The target is a DUF3562 domain-containing protein from Nocardiaceae.

Target sequence: MTTTNESEHLAAVQDRLTAALPGVSRHDIEQTVAAEYARFEGRSVRDFVPLFVERNAREALRSVAPH

Starting antibody Fv, with VH and VL each numbered sequentially: VH: QVQLVQSGAEVKKPGSSVKVSCKASGGTFSLIVFSWVRQAPGQGLEWMGWIVAINDKTNYAQKFQGRVIITADESSNTAYMELNSLKSEDTAVYYCAKMYVFLSDGGSGGLDAVLDIWGQGTMVTVSS VL: DIVLTQTPLSLPVSLGDQASISCRSSQSLLDSDGNTHPHWYLQKPGQSPKLLIYKTSERASGVPDRFSGSGSGTDFTLKISRVEAEDLGVYFCSQSDYGPRITFGAGTKLELK

Predicted starting complex, target first:
């Protein structure tokens, strides 16, 4: 479940990834972030969720970014 | 590689406050979790709390709850620890450290953490 | 909070000795609430602590293989197979419980006899 604060932080994650990976479509970034975020559904401690999402999405998208 | 550089030594009177800074360089600031640890002269290590830079979530050790405030400022790449109502027993070296947080299982609540990069420490002396 | 009890608090050695440091936790670190493990730090004289061993037995980058960690449940051990001068200092075990919230043992000072 996404809280309002998590939603704002995830949007910031998407914006940072868009700026860092200009050769990757916004759609692919959004799909990857959504997939990583879904992995944390049901966790009771959520303080690190945006950090894990950004860390994992950045790694997953690195292989598809053009130079 | 992340590097952490702390503000200089401070001499404070009882009842006052101190605010120690921790400037991060290298890496991505939003991906840093800052932890604060102190060490009184000749004593062991005492964890004070952490802040997650991306969302400003904090957790404080019970001993310091109500006296410690930890903040992060992305615009300056700097985390801060403020300790209020200082007493002589607060005389210590204060360290910031990068906390690497990881999942200890595949799911539902197992978190673990290590302090993998440490600042140089800031001596705070509280005396009248 | 989980209490970590280190023994001994002071460990005098000669160079080349094997050293063994114990860390005992007040609760099992491998229970069903989440798997945490002890971690070990070395603080050399005049320096900040540095991560030495994490997850019971994994050496941090650059840590020589004369350092080994072991244990399970409540009883954990750090061993140094042959002490060198650069190994002198204070060794701390730590754990992070749910949260994570970190606690440290009181430290073991490894010093020359």
């Amino acid at each position: 479940m996404t809280t309002t604060n998590e939603s704002e932080h995830l949007a910031a994650v998407q914006d940072r990834l868009t700026a860092a990976l200009p050769g990757v479509s916004r759609h692919d970034i959004e799909q990857t972030v959504a997939a990583e975020y879904a992995r944390f559904e049901g966790r009771s401690v959520r303080d690190f969720v945006p950090l894990f999402v950004e860390r994992n999405a950045r790694e997953a998208l690195r292989s598809v970014a053009p130079h | 590689q992340v590097q952490l550089v702390q503000s200089g030594a401070e001499v404070k009177k009882p009842g006052s406050s101190v605010k120690v800074s921790c400037k991060a360089s290298g890496g991505t600031f939003s991906l840093i979790v800052f932890s604060w640890v102190r060490q009184a002269p000749g004593q062991g290590l005492e964890w004070m709390g952490w802040i997650v830079a991306i969302n400003d979530k904090t957790n404080y050790a019970q001993k310091f709850q109500g006296r410690v405030i930890i903040t992060a400022d992305e615009s300056s790449n700097t985390a801060y620890m403020e300790l209020n109502s200082l007493k002589s027993e607060d005389t210590a070296v204060y360290y910031c450290a990068k906390m690497y947080v990881f999942l200890s299982d595949g799911g539902s609540g197992g978190l673990d953490a290590v302090l993998d990069i440490w600042g140089q420490g800031t001596m705070v002396t509280v005396s009248s | 909070d989980i209490v970590l009890t280190q023994t001994p608090l002071s460990l005098p050695v000669s160079l080349g000795d094997q050293a063994s440091i114990s860390c005992r936790s007040s609760q099992s670190l491998l229970d069903s609430d989440g798997n945490t493990h002890p971690h070990w730090y070395l603080q050399k004289p005049g320096q900040s602590p540095k991560l030495l061993i994490y997850k019971t037995s994994e050496r941090a980058s650059g840590v020589p293989d004369r350092f080994s960690g072991s244990g399970s449940g409540t009883d954990f051990t750090l061993k140094i197979s042959r002490v060198e001068a650069e190994d002198l200092g204070v060794y701390f075990c730590s754990q992070s419980d749910y949260g994570p919230r970190i606690t440290f043992g009181a430290g073991t000072k490894l010093e020359l006899k």

All structures and outcomes here are computed predictions, not laboratory measurements.

## Trial 1: VH 30 and 33

Problem: VH S30 grazes target R16 and E54, and VH V33 rests against target F48. What do VH S30→P and V33→L do?

Solution: The pair is computed to be strongly unfavorable. No reliable complex is predicted, so contacts cannot explain it; proline may distort the loop, or leucine may crowd the interface. The starting design remains the template, our running best.

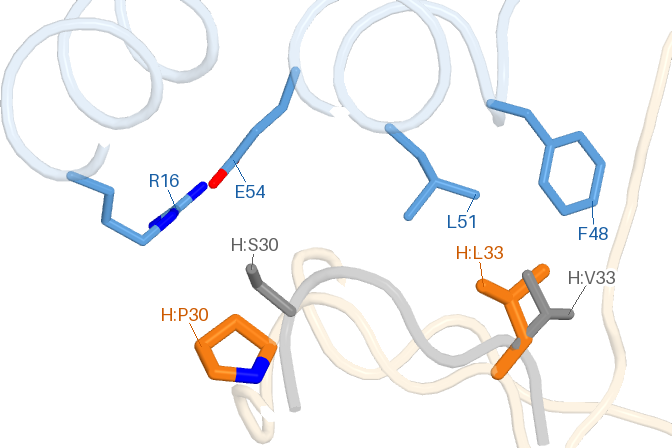
VH S30→P and V33→L near target R16, F48 and E54, with old side chains gray, new ones orange and target residues blue. Here and below, any dashes link polar atoms that lie close in one sampled model; the description keeps to bonds found in a majority of the models.

## Trial 2: VH 54 and 107

Problem: VH I54 touches target P50, and the backbones of VH I54 and G107 hydrogen-bond to target H9 and R43, respectively. How do VH I54→V and G107→F fare?

Solution: They are computed to be neutral, so the template stays. Valine makes only glancing contacts and phenylalanine no lasting ones. VH S30 settles against target R16, perhaps offsetting the losses.

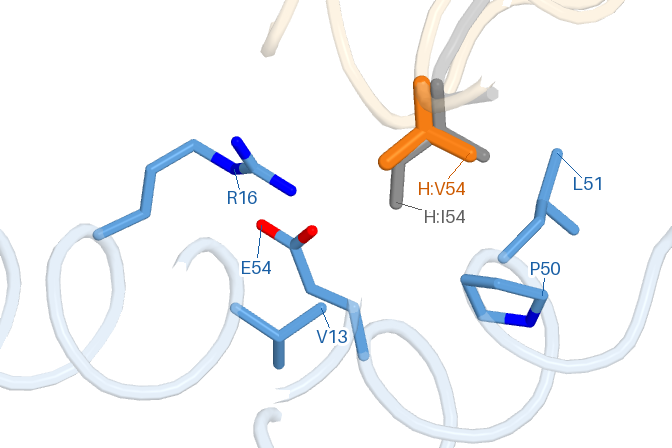
VH I54→V near target R16, P50 and L51.

## Trial 3: VH 57 and 101

Problem: VH K57 lies against target D47. VH V101 contacts target F48 and F52, its backbone bonding to R55. What follows from VH K57→N and V101→T?

Solution: The result is computed to be unfavorable. Asparagine adds a hydrogen bond to target D47, threonine keeps valine's contacts, and VH L103 reaches target F40. The contacts show no obvious loss, though burying a hydroxyl among aromatic rings may be costly.

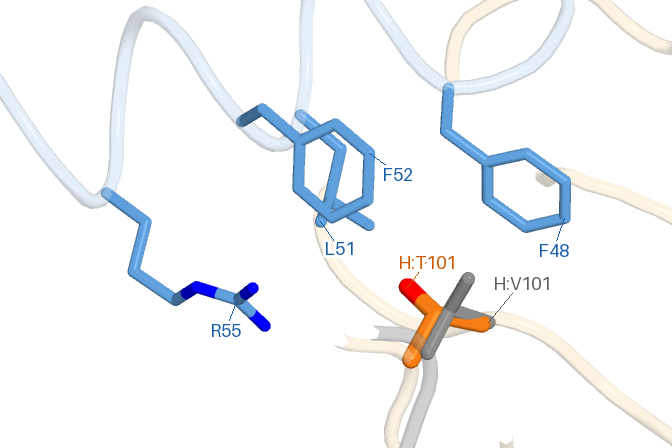
VH V101→T beside target F48, F52 and R55.

## Trial 4: VH 109 and VL 98

Problem: VH G109 skims target R43, and VL Y98 leans on target V45. What happens with the bulkier VH G109→F and VL Y98→W?

Solution: Together they are computed to be neutral and are not kept. Phenylalanine meets target R43 and V45, while tryptophan finds no stable partner, so gain and loss may cancel.

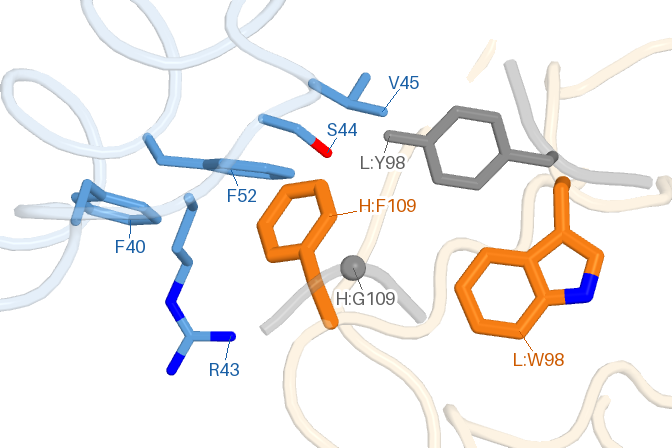
VH G109→F and VL Y98→W near target R43 and V45.

## Trial 5: VH 103 and 111

Problem: In CDR-H3, VH L103 touches target F52, and VH L111 touches target V45, F48 and F52. What should we expect of VH L103→E and L111→I?

Solution: This pair is computed to be favorable and enters the template. Glutamate forms salt bridges with target R39 and R43 while lying against F40 and F52; isoleucine retains target F48 and F52. Charge pairing is the likely gain, although neither replacement is tested alone.

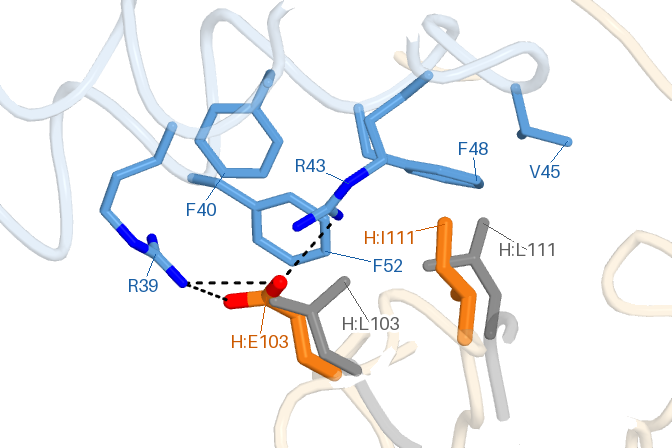
VH L103→E and L111→I among target R39, F40, R43, F48 and F52.

## Trial 6: VH 33 and VL 100

Problem: VH V33 and VL P100 both contact target F48. Where do VH V33→T and VL P100→V lead?

Solution: Computed to be favorable, the pair joins the template. Threonine only brushes target F48 and L51, the new valine holds target F48, and VH I54 gains target L51. The loops may settle better around this hydrophobic patch, but the credit cannot be divided.

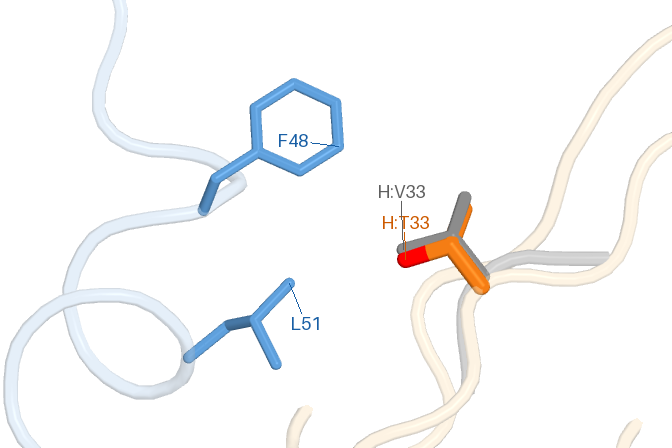
VH V33→T beside target F48 and L51.

## Trial 7: VH 31 and 33

Problem: VH L31 sits against target L51 and E54, while VH T33 brushes target F48 and L51. How does CDR-H1 take VH L31→F and T33→M?

Solution: The replacements are computed to be strongly unfavorable. There is no trustworthy pose to inspect. Both side chains grow, so crowding is a reasonable guess.

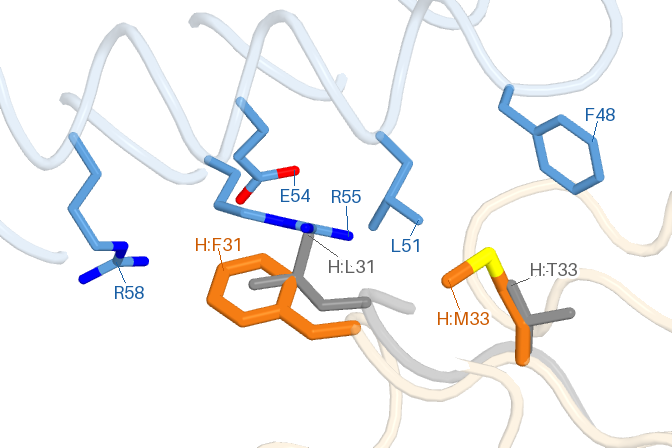
VH L31→F and T33→M near target F48, L51 and E54.

## Trial 8: VH 52 and 100

Problem: VH V52 contacts target F48, and VH Y100 lies along target R55. What comes of VH V52→L and Y100→I?

Solution: This combination is computed to be strongly unfavorable. Leucine still meets target F48, but isoleucine lets go of target R55, and VH I54 loses its backbone bond to target H9. An aromatic ring may suit arginine's flat, charged group, and the longer leucine may displace CDR-H2.

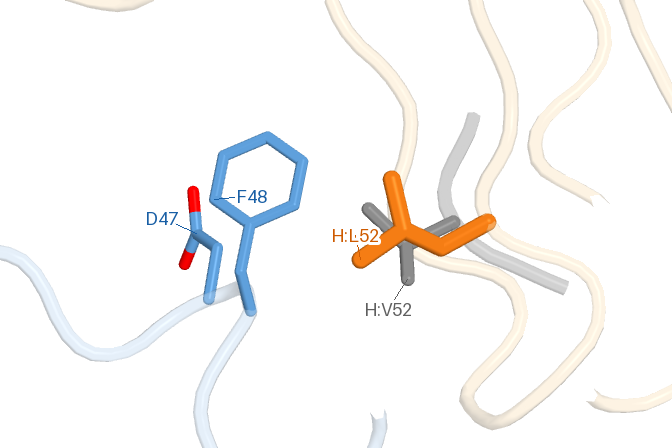
VH V52→L beside target D47 and F48.

## Trial 9: VH 31 and 100

Problem: VH L31 touches target L51 and E54, and VH Y100 touches target R55. What about the polar replacements VH L31→H and Y100→Q?

Solution: They are computed to be unfavorable. Histidine hydrogen-bonds to target E54 but leaves L51, and glutamine hardly reaches target R55. VH E103 gains a bond to target N56 but loses its bridge to R43, and VH S30 loses a bond to target R16. The new bonds apparently do not repay these losses.

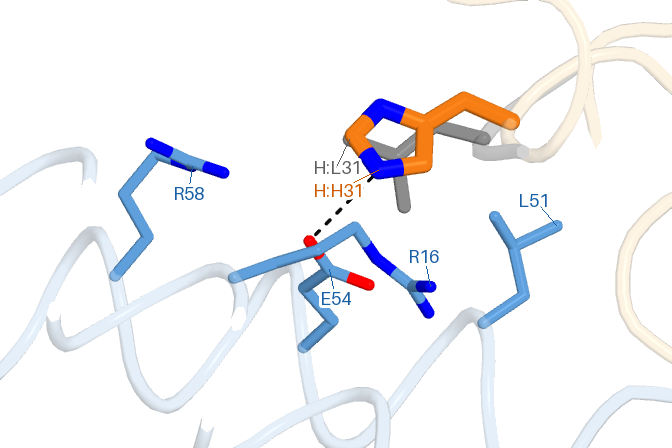
VH L31→H near target R16, L51 and E54.

## Trial 10: VH 31 and 33

Problem: VH L31 still contacts target L51 and E54, and VH T33 grazes target F48 and L51. Do the conservative VH L31→I and T33→V matter?

Solution: Yes, the pair is computed to be unfavorable. Valine regains firm contact with target F48, while isoleucine keeps target E54 but loses L51. Branching nearer the backbone may shorten its reach, though undoing the threonine could also contribute.

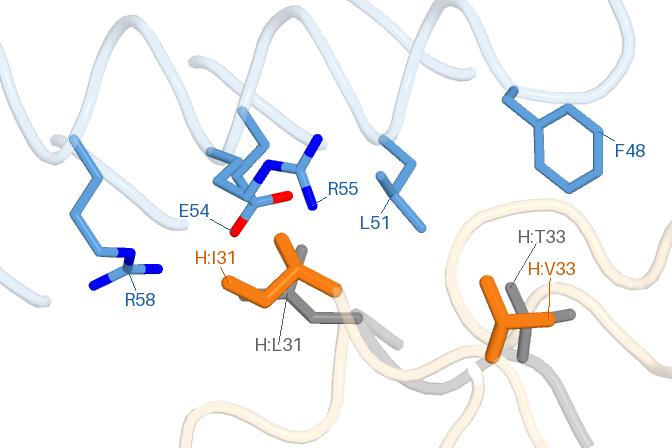
VH L31→I and T33→V near target F48, L51 and E54.

## Trial 11: VH 55 and VL 98

Problem: VH N55 touches target H9 and hydrogen-bonds to the backbone of target D47; VL Y98 now has no regular target partner. How do VH N55→S and VL Y98→F compare with the template?

Solution: The change is computed to be unfavorable. Serine keeps target H9 but loses the backbone bond, and phenylalanine stays unengaged. Serine is probably too short to span the gap.

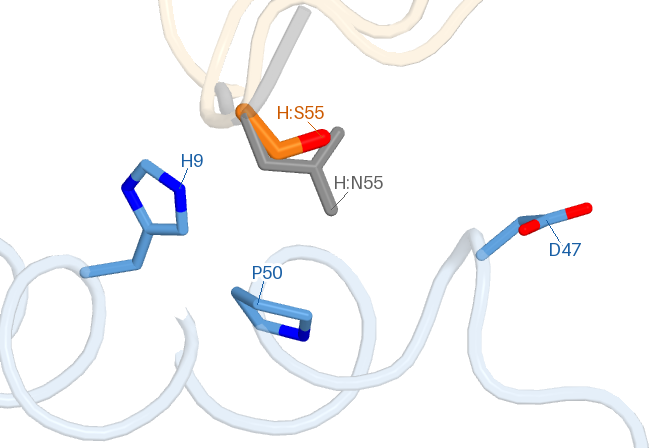
VH N55→S near target H9, D47 and P50.

## Trial 12: VH 102 and 103

Problem: VH F102 skims target F52 and R55. VH E103 bridges target R39 and R43 and contacts F40 and F52. What do VH F102→L and E103→L bring?

Solution: Their effect is computed to be unfavorable. VH L102 only grazes target F52, while VH L103 keeps the aromatic contacts without the salt bridges. This supports a role for the charge, though the neighboring replacement may share the blame.

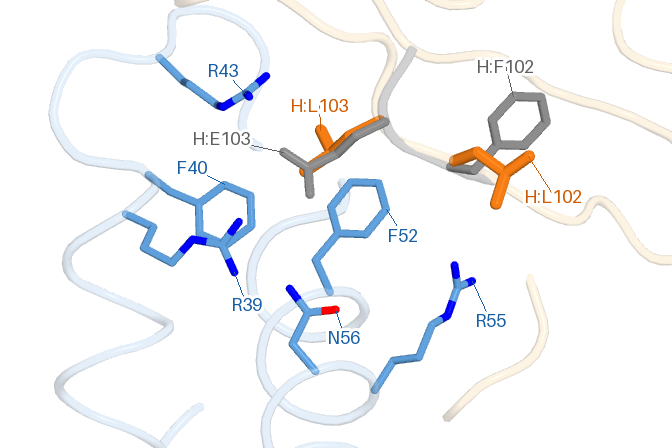
VH F102→L and E103→L near target R39, F40, R43, F52 and R55.

## Trial 13: VH 55 and 109

Problem: VH N55 contacts target H9 and bonds to the D47 backbone, while VH G109 skims target R43. What if both lengthen, as VH N55→M and G109→Q?

Solution: The outcome is computed to be strongly unfavorable. Methionine touches target H9 and P50, glutamine bonds to target S44 and the V45 backbone, and VH K57 forms a salt bridge with target D47. Despite these and other gains, the asparagine's bond disappears, VH I54 loses target H9 and P50, and VH S30 loses its bond to target R16. CDR-H2 may shift without its polar anchor.

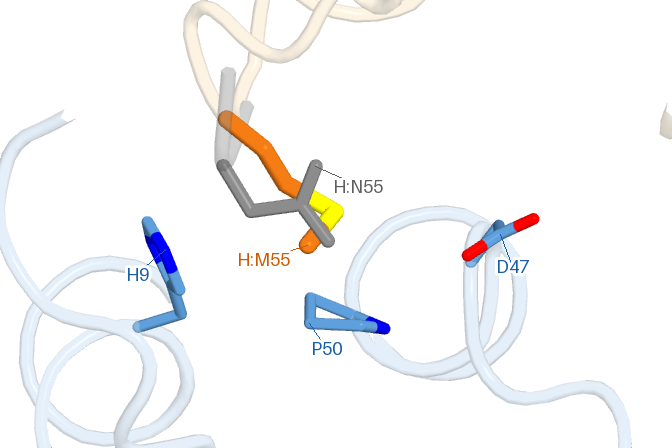
VH N55→M near target H9, D47 and P50.

## Trial 14: VH 30 and 109

Problem: VH S30 hydrogen-bonds to target R16, and VH G109 just reaches target R43. How do VH S30→H and G109→P turn out?

Solution: The pair is computed to be favorable and is carried into the template. Histidine lies against target R16 and E54 and hydrogen-bonds to both, plausibly because its ring can both accept and donate. Proline makes no lasting contact but could help by stiffening CDR-H3.

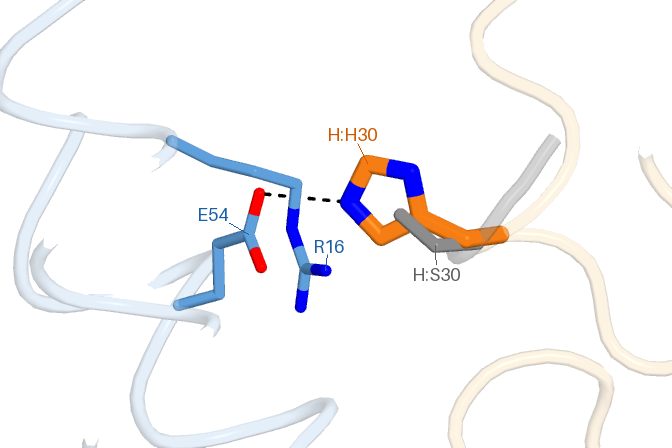
VH S30→H beside target R16 and E54.

## Trial 15: VH 31 and 109

Problem: VH L31 contacts target L51 and E54, whereas VH P109 has no stable partner. What do you predict for VH L31→P and P109→R?

Solution: They are computed to be strongly unfavorable. The new proline keeps only target L51, and arginine stays unengaged. VH H30 loses its bond to target R16 and its hold on E54, suggesting that proline reshapes CDR-H1.

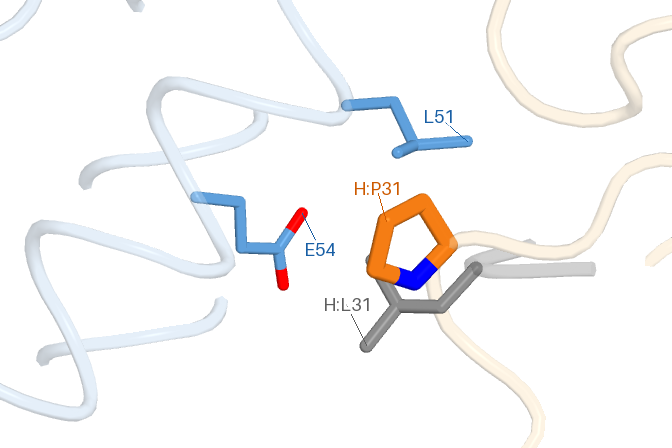
VH L31→P beside target L51 and E54.

## What the predictions favor

The best design is the template from trial 14, computed to be strongly favorable relative to the start. It carries VH S30→H, V33→T, L103→E, G109→P and L111→I, plus VL P100→V.

Final sequence: VH: QVQLVQSGAEVKKPGSSVKVSCKASGGTFHLITFSWVRQAPGQGLEWMGWIVAINDKTNYAQKFQGRVIITADESSNTAYMELNSLKSEDTAVYYCAKMYVFESDGGSPGIDAVLDIWGQGTMVTVSS VL: DIVLTQTPLSLPVSLGDQASISCRSSQSLLDSDGNTHPHWYLQKPGQSPKLLIYKTSERASGVPDRFSGSGSGTDFTLKISRVEAEDLGVYFCSQSDYGVRITFGAGTKLELK

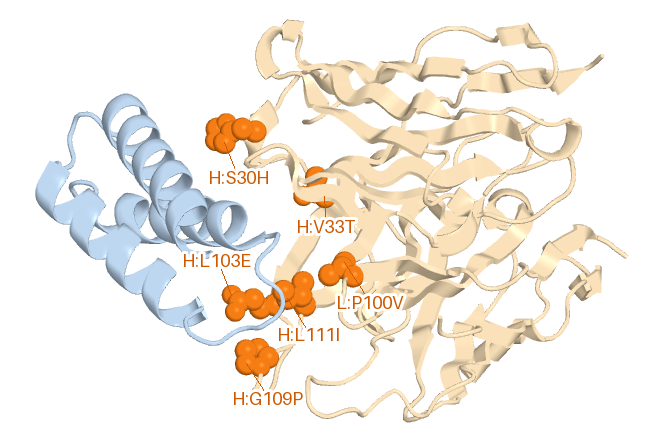
The final complex, with the target pale blue, the binder pale orange and changed side chains as orange spheres.

The predictions favor a hydrophobic core: VH W50, V52, M99, V101 and I111, with VL V100, cover target F48 and F52, while VH L31 and I54 cover target L51. Around it, they favor matched partners: an acid at VH 103 for target R39 and R43, histidine at VH 30 for target R16 and E54, asparagine at VH 55 for the target D47 backbone, and an aromatic ring at VH 100 for target R55.

They argue against enlarging VH 33 beyond a small residue such as threonine, putting proline at VH 30 or 31, and giving up VH L31, N55 or Y100, even when new contacts appear. Because every replacement comes in a pair, each single-position preference remains an inference.